Side-chain edits in a minibinder against a gammaproteobacterial HEAT repeat domain-containing protein

Target, a HEAT repeat domain-containing protein from Gammaproteobacteria: MTLEQAIANWDGKSASDIKEIYQRHCGTDSFTASLIKSLAPGDLQIGASWLLKHYLENNNTLDSDQLSAIYQSLSALGHWQARLHILQCIPMMPIGKPETKTVEGFLRSCLADSNKFIRAWAYNGFFELAMQYPEYRPETRQFFDMALRDEAPSVKARIRNIMQSSAYQKAFED

Starting minibinder, 64 residues: MKKSILEELKGNIYLELQYVYERADDDDVEGIDFTDISDETAEKLWAIAQRDGLKAAIEYLKSL

The two are predicted to dock like this:
């Protein structure tokens, strides 16, 4: 069974089943290339983005061409689960200079999402962008200040955790 | 809660978290980052919610 067939057969729900797909396929040379291709519009992107997240969480890395291809796929992410998975990958995916405007636009659209999980990780994504590209720090701080007044409790909790980190304090605070 | 909603949520790691969060009072979830919960914790949270109710699931989450 190909990786794409396994993803297509996944029920979109079971963590144990998609972990098994990962275990069977993660050792193949084409694994990451197949996942990136499967971020195309359609139903494969939910499982493909989950598997990419899991790959990165297992301390694996992607090369610059692969990172660029993922960031160029952002507009294709029609399923909110795929958007969430990729947002959660951003801390493990360095943003190249040519991709900054595309990533910024994606993050701005996600800040307006009705789904609070998407918004929480969009704020997190702006933090990651601003850590790499300091020109984003003033606006990111403004977003955080506004969110601490107006956002849902769990979004505020994520933002407070970021602001308590030594990385944030060293970069954003005097 | 409607039976069709429970059947749709069963085993769905994303909908299980959203269901719990949407049903909890804001005061009950204050300070909890629901958006960064592992798949394993989400499955356990759902099992507790099904067996013991949403309040028990929230209390489990607060204990972590």
């Amino acid at each position: 069974m190909t990786l794409e067939q396994a993803i297509a057969n996944w029920d979109g729900k079971s963590a144990s089943d998609i972990k098994e797909i990962y275990q069977r396929h993660c050792g193949t040379d084409s694994f990451t290339a197949s996942l990136i291709k499967s971020l195309a519009p359609g139903d494969l992107q939910i499982g493909a983005s989950w598997l990419l997240k899991h790959y990165l969480e297992n301390n694996n890395t992607l090369d610059s061409d692969q990172l660029s291809a993922i960031y160029q796929s952002l507009s294709a992410l029609g399923h909110w689960q795929a958007r969430l998975h990729i947002l959660q990958c951003i801390p493990m995916m360095p943003i190249g200079k040519p991709e900054t405007k595309t990533v910024e636009g994606f993050l701005r659209s996600c800040l307006a999402d009705s789904n609070k999980f998407i918004r929480a990780w969009a704020y997190n994504g702006f933090f990651e962008l601003a850590m790499q590209y300091p020109e984003y720090r003033p606006e990111t701080r403004q977003f955080f200040d506004m969110a601490l007044r107006d956002e849902a409790p769990s979004v505020k909790a994520r933002i407070r955790n970021i602001m308590q980190s030594s990385a944030y304090q060293k970069a954003f605070e005097d | 809660m409607k039976k069709s909603i429970l059947e749709e949520l069963k085993g769905n790691i994303y909908l299980e978290l959203q269901y719990v969060y949407e049903r909890a009072d804001d005061d009950d979830v204050e300070g909890i980052d629901f958006t960064d919960i592992s798949d394993e914790t989400a499955e356990k949270l759902w099992a507790i919610a099904q067996r013991d109710g949403l309040k028990a699931a929230i209390e489990y989450l607060k204990s972590l």

The target site combined an aromatic surface (Trp50, Trp80, His85, Phe117 and Trp121) with basic side chains (Lys116, Arg158 and Arg160). It also took in the stretch from Trp10 to Ala15 and a helix beginning at Pro153 and Ser154. All structures and binding effects described here, however plausible, were computed rather than measured. The starting design could not be placed reliably on the target.

The edits p.Glu8Ser + p.Tyr21Ala + p.Asp36Gly + p.Arg51Lys likely made the binder tighter than the starting design. A defined complex emerged, with binder Ala21 resting against target Phe117 and binder Gly36 grazing target Trp121 and Arg158. Binder Ser8 and Lys51 made no persistent contact. Smaller side chains at 21 and 36 may have let the second helix and the following loop settle, but no edit was tested alone. This candidate became the current lead.

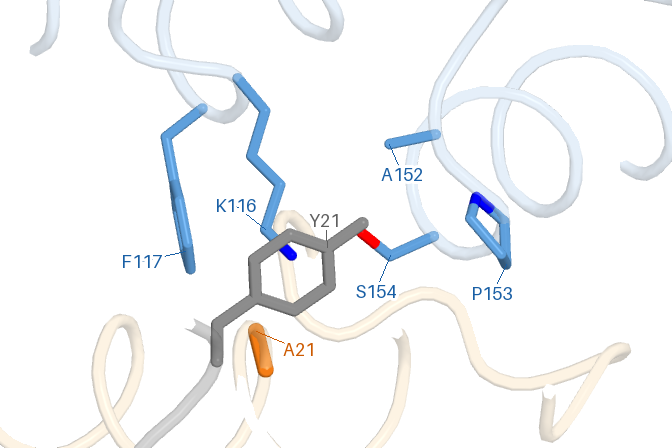
The p.Tyr21Ala edit, with the old side chain gray, the new one orange, and target residues including Lys116 and Phe117 blue. In every panel, a dashed line is a polar contact in that particular model; some don't hold up in repeat predictions, and the text doesn't count them.

The complex bearing p.Ile13Tyr + p.Ala21Gln + p.Phe34Leu + p.Gly36Asp was predicted to be looser than that of the current lead. In the lead, binder Ile13 lay against target Trp10 and Ala15 and hydrogen-bonded through its backbone to target Lys13, while binder Phe34 met target Ser154. The candidate had no dependable placement, so the loss could not be traced to any one contact.

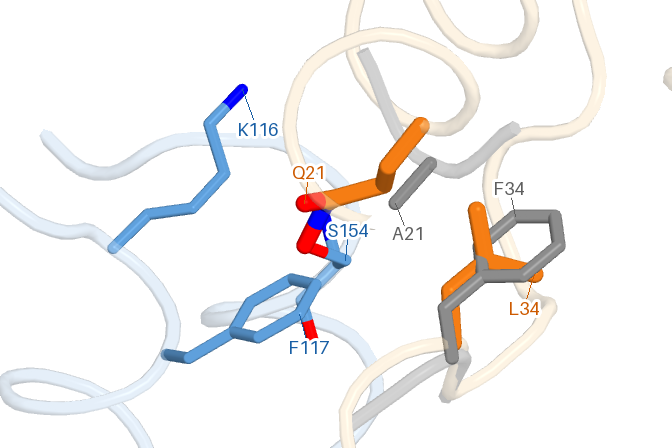
The p.Ala21Gln and p.Phe34Leu edits with target Lys116, Phe117 and Ser154.

Under p.Ile32Val, predicted binding was worse. Isoleucine and the shorter valine both only brushed target Ser154 and Ala157 from the binder loop, so the contacts did not explain the result.

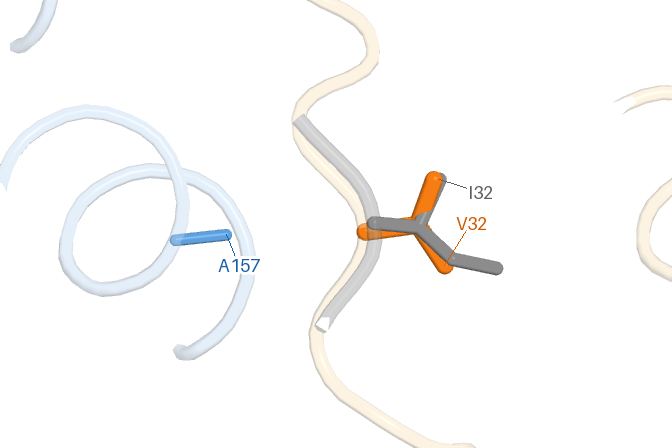
The p.Ile32Val edit beside target Ala157.

Modelling indicated that p.Asp25Glu weakened the interface. Binder Asp25, in the second helix, had formed a salt bridge with target Lys116, touched target Pro153 and hydrogen-bonded to the backbone and side chain of target Ser154. With glutamate, no clear binding mode was found. Since the charge was unchanged, the extra methylene probably carried the carboxylate out of position.

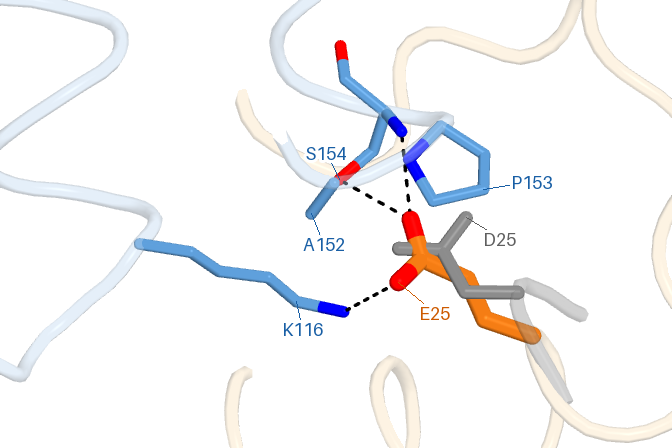
The p.Asp25Glu edit with target Lys116, Pro153 and Ser154.

The p.Glu22Asp edit was predicted to make the binder much tighter than the current lead. Both acids reached from the second helix to form a salt bridge with target Lys116, although only glutamate also packed against it. The shorter, less flexible aspartate may have held the ion pair at lower cost, but the contacts did not account for so large a gain. The edit was carried forward.

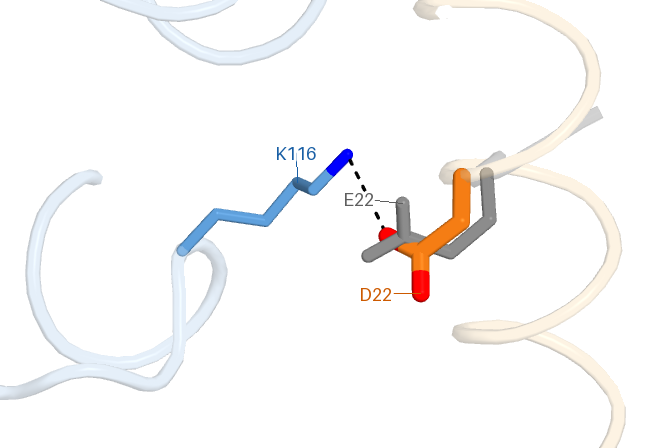
The p.Glu22Asp edit beside target Lys116.

The modelled complex with p.Tyr14Arg was far looser than with the current lead. Binder Tyr14, early in the second helix, had nestled against target Trp80 and His85 and hydrogen-bonded to that histidine. The candidate could not be positioned with confidence, suggesting that a flexible cation was a poor substitute for a ring on this aromatic surface.

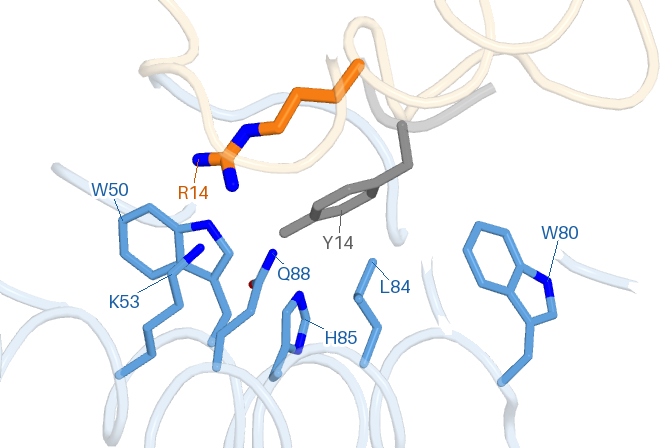
The p.Tyr14Arg variant laid onto the earlier design's pose, with target Trp50, Trp80 and His85.

With p.Ile13His, computed binding was better. At the start of the second helix, binder Ile13 had by this stage contacted only target Ala15. Histidine kept that contact and added both backbone and side-chain hydrogen bonding to the backbone of target Lys13. These bonds plausibly outweighed the loss of a salt bridge between binder Glu40 and target Lys19. The candidate became the current lead.

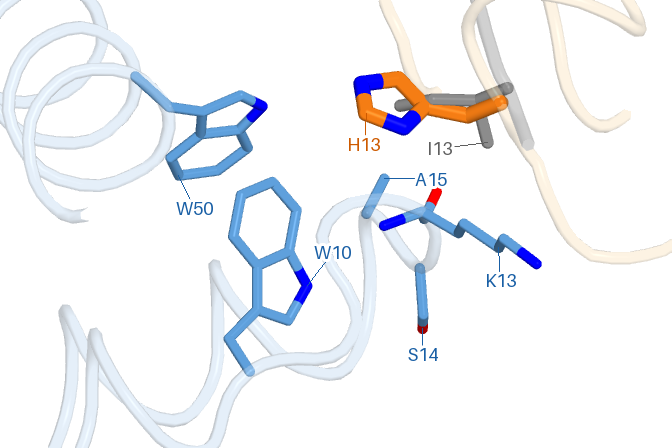
The p.Ile13His edit with target Trp10, Lys13 and Ala15.

According to the model, p.Asp22Tyr + p.Asp28Met + p.Ile32Asp + p.Thr35Val greatly weakened the interface, and no reliable complex remained. Tyrosine removed the charge that had paired with target Lys116. Valine removed the hydroxyl of binder Thr35, a loop residue that had hydrogen-bonded to target Arg158. Binder residues 28 and 32 had made only glancing contacts, but the edits' effects could not be separated.

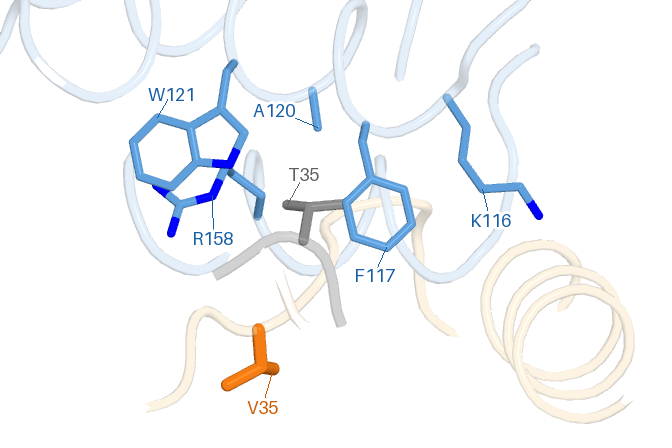
The p.Thr35Val edit laid onto the earlier design's pose, with target Phe117, Trp121 and Arg158.

The combination p.His13Tyr + p.Ala21Gln + p.Asp22Glu + p.Val29Ile was expected to give a much looser binder. Binder Tyr13 exchanged the bonds to target Lys13 for a hydrogen bond to target Trp50, and binder Gln21 gained one to target Ser154. Binder Glu22 and Ile29 had no lasting contact, and binder Glu30 lost its salt bridge with target Arg160. The new hydrogen bonds apparently did not repay these losses.

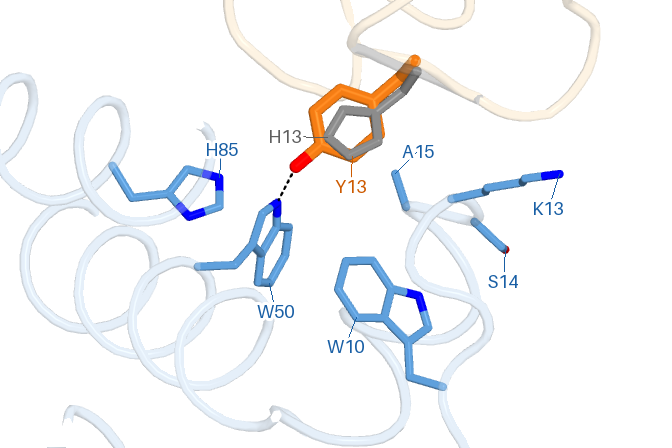
The p.His13Tyr edit with target Lys13, Ala15 and Trp50.

The complex bearing p.Thr35Ser was predicted to be far looser. Binder Thr35 had fitted against target Phe117 and Ala120 while hydrogen-bonding to target Trp121 and Arg158. Serine bonded to target Gln88 and Trp121 and still met Phe117, but lost Ala120 and Arg158. Contacts shifted elsewhere too, and binder His13 lost its backbone pairing with target Lys13. The threonine methyl group may therefore have helped to seat the loop and orient the whole binder.

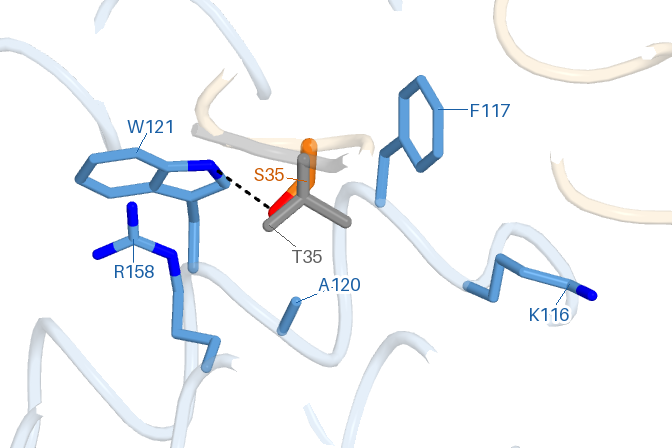
The p.Thr35Ser edit with target Phe117, Ala120, Trp121 and Arg158.

Under p.His13Pro + p.Gln18Met + p.Phe34Val + p.Gly36Asp, modelled binding was far worse. Binder Pro13, lacking a backbone amide hydrogen, touched target Lys13 without hydrogen bonding, and binder Val34 only skimmed the surface. Binder Met18 added a contact with target Asn115, and binder Asp36 paired with target Arg158, but the bridge to target Arg160 disappeared. No single edit could be held responsible.

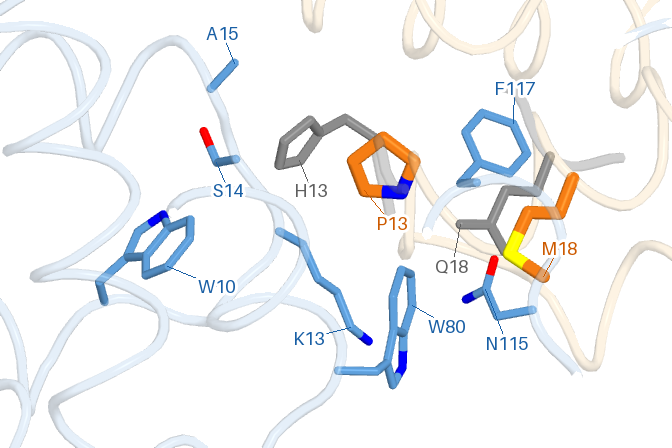
The p.Gln18Met and p.His13Pro edits with target Lys13, Trp80, Asn115 and Phe117.

Calculations indicated that p.Ala21Lys + p.Asp25Glu + p.Asp33Val + p.Thr35Ile severely weakened the interface, leaving the binder's position uncertain. The set repeated the unfavorable lengthening at binder position 25 and removed the loop carboxylate and hydroxyl that had engaged target Arg158. It also introduced a positive charge near target Lys116. Any of these could have contributed.

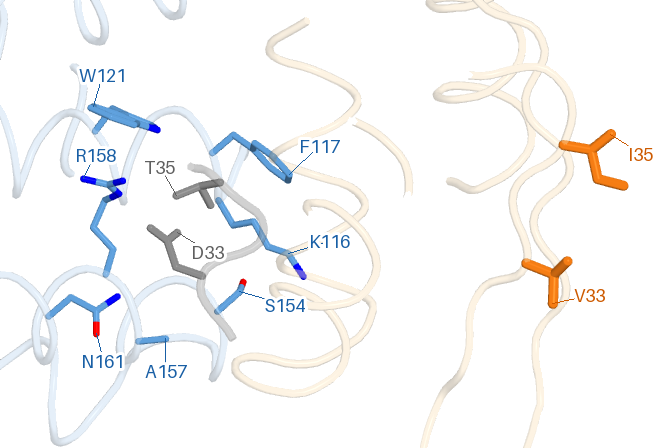
The p.Thr35Ile and p.Asp33Val edits laid onto the earlier design's pose, with target Phe117, Ala157 and Arg158.

The p.Leu54Val edit made the binder much looser in the prediction. Neither residue at this fourth-helix position engaged the target, yet binder Gln18 lost contact with target Trp80, as did binder Phe34 with target Ser154. Valine is smaller and less suited to helices, so it may have acted indirectly by disturbing the binder's fold.

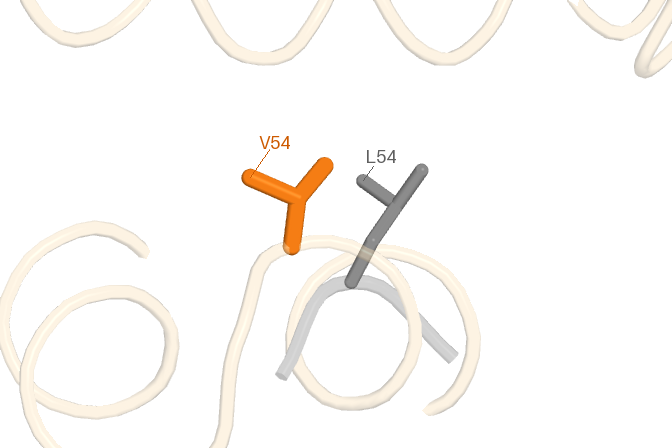
The p.Leu54Val edit, with no target residue near enough to draw.

The computed complex with p.Glu16Thr was far looser than with the current lead and had no well-defined arrangement. Binder Glu16 had no regular partner on the target, so direct contacts offered no explanation. A beta-branched threonine may have destabilized the second helix, which carried much of the interface.

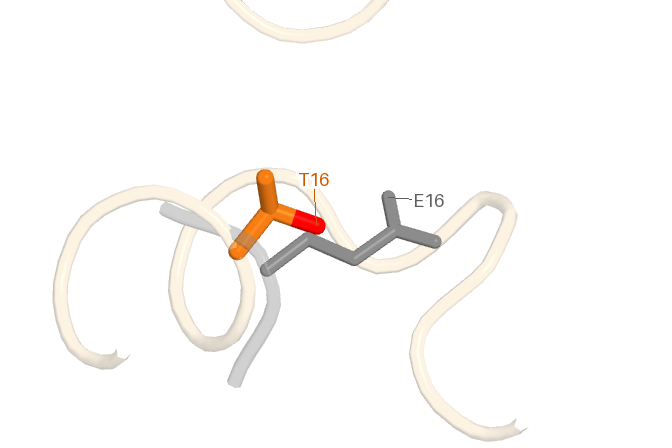
The p.Glu16Thr edit, with no target residue within drawing range.

Under p.Asp26Arg, predicted binding was essentially unaffected. This second-helix position made no sustained target contact before or after, consistent with its tolerance of a charge reversal. The edit was not carried forward.

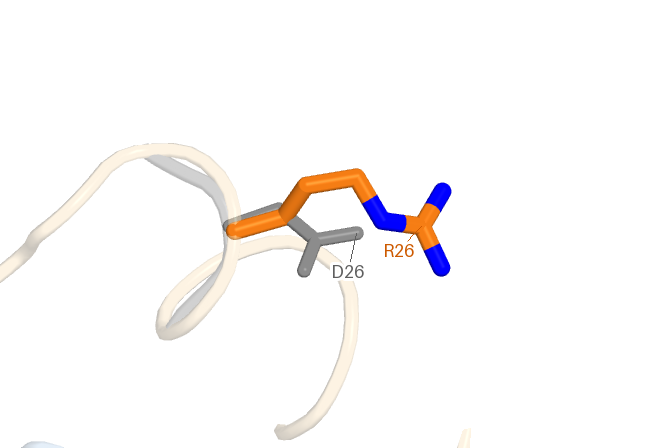
The p.Asp26Arg edit, with no target residue close enough to show.

The model had p.His13Glu weakening the interface sharply. Glutamate only grazed target Ala15 and Trp50, the hydrogen bonds to target Lys13 were gone, and binder Glu30 again parted from target Arg160. Unlike histidine, a carboxylate cannot donate a hydrogen bond to a backbone carbonyl, which may explain part of the loss.

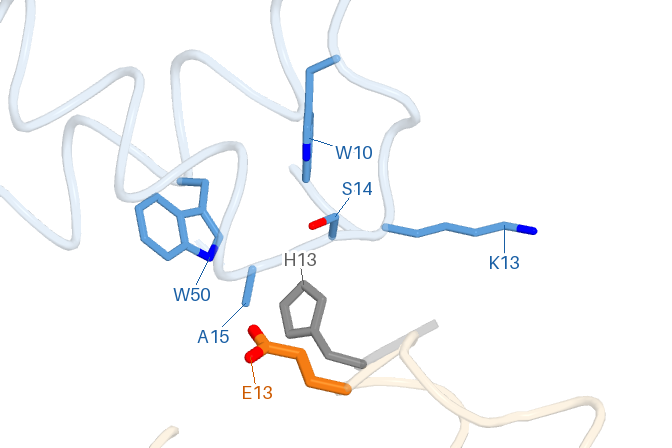
The p.His13Glu edit with target Lys13, Ala15 and Trp50.

The edits p.Ser8Glu + p.His13Ile + p.Ala21Tyr + p.Gly36Asp were predicted to make the binder far looser. Binder Glu8 and Ile13 held no steady contacts, while binder Asp36 formed a salt bridge with target Arg158. Binder Tyr21 lay against target Lys116, Pro153 and Ser154 instead of Phe117, and binder Asp25 lost its bridge to that lysine. The large ring may have crowded the aspartate's site, although it was not tested alone.

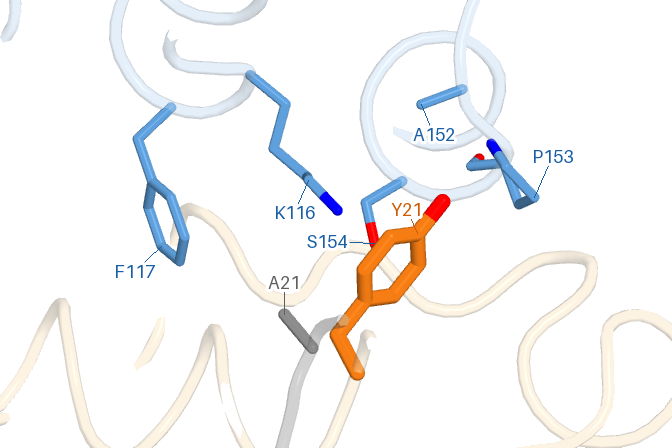
The p.Ala21Tyr edit with target Lys116, Phe117, Pro153 and Ser154.

The complex bearing p.Asn12Val + p.Ala21Met + p.Asp33Asn + p.Gly36Glu was expected to be much looser, and its geometry was unresolved. The edits replaced binder Asn12, a loop residue that had leaned on target Lys13, enlarged the small binder residues at 21 and 36, and neutralized binder Asp33. Their individual shares were unknown.

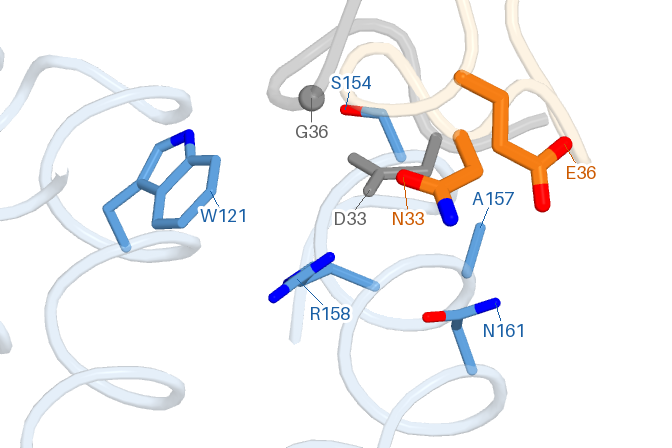
The p.Asp33Asn and p.Gly36Glu edits with target Trp121, Ala157 and Arg158.

Under p.Asp33Asn alone, computed binding was far worse, with no trustworthy placement. Binder Asp33 had rested against target Ala157 and Arg158 and formed a salt bridge with the arginine. Asparagine is similar in size but neutral, which pointed to charge as the property needed here.

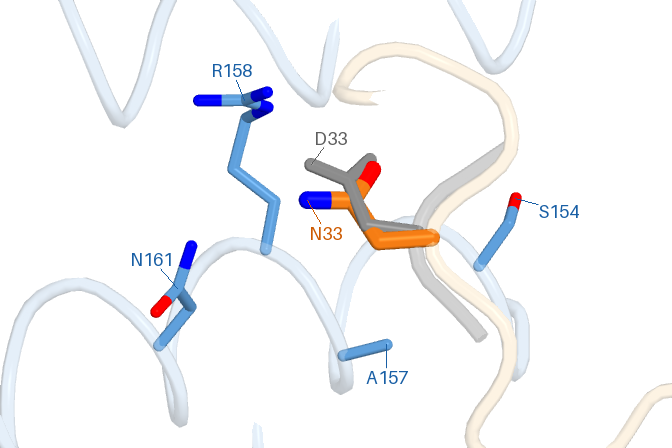
The p.Asp33Asn edit with target Ala157, Arg158 and Asn161.

The best design overall carried p.Glu8Ser + p.Ile13His + p.Tyr21Ala + p.Glu22Asp + p.Asp36Gly + p.Arg51Lys. It had a confidently modelled interface and was predicted to bind far better than the starting design.

Final sequence: MKKSILESLKGNHYLELQYVADRADDDDVEGIDFTGISDETAEKLWAIAQKDGLKAAIEYLKSL

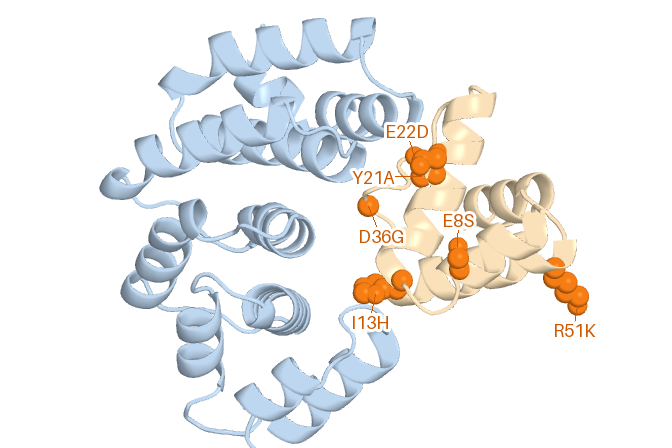
The whole final complex, with the target pale blue, the binder pale orange and side chains that differ from the start as orange spheres.

The predictions favored a binder that engaged this target through its second helix and the following loop. On the helix, they favored histidine at 13 to bond with the backbone of target Lys13, tyrosine at 14 against target Trp80 and His85, and short aspartates at 22 and 25 facing target Lys116. Binder Leu17, Gln18 and Ala21 covered target Phe117. In the loop, they favored a negative charge at 33 for target Arg158 and threonine at 35 for combined packing and hydrogen bonding, with binder Glu30 pairing with target Arg160. Small residues at 21 and 36 also appeared preferable, though that evidence came only from combined edits. The predictions argued against lengthening the aspartates at 22 and 25, neutralizing position 33, trimming position 35 to serine, or placing glutamate at 13 or arginine at 14. They also disfavored the beta-branched replacements at helical positions 16 and 54, even though those positions lay outside the interface.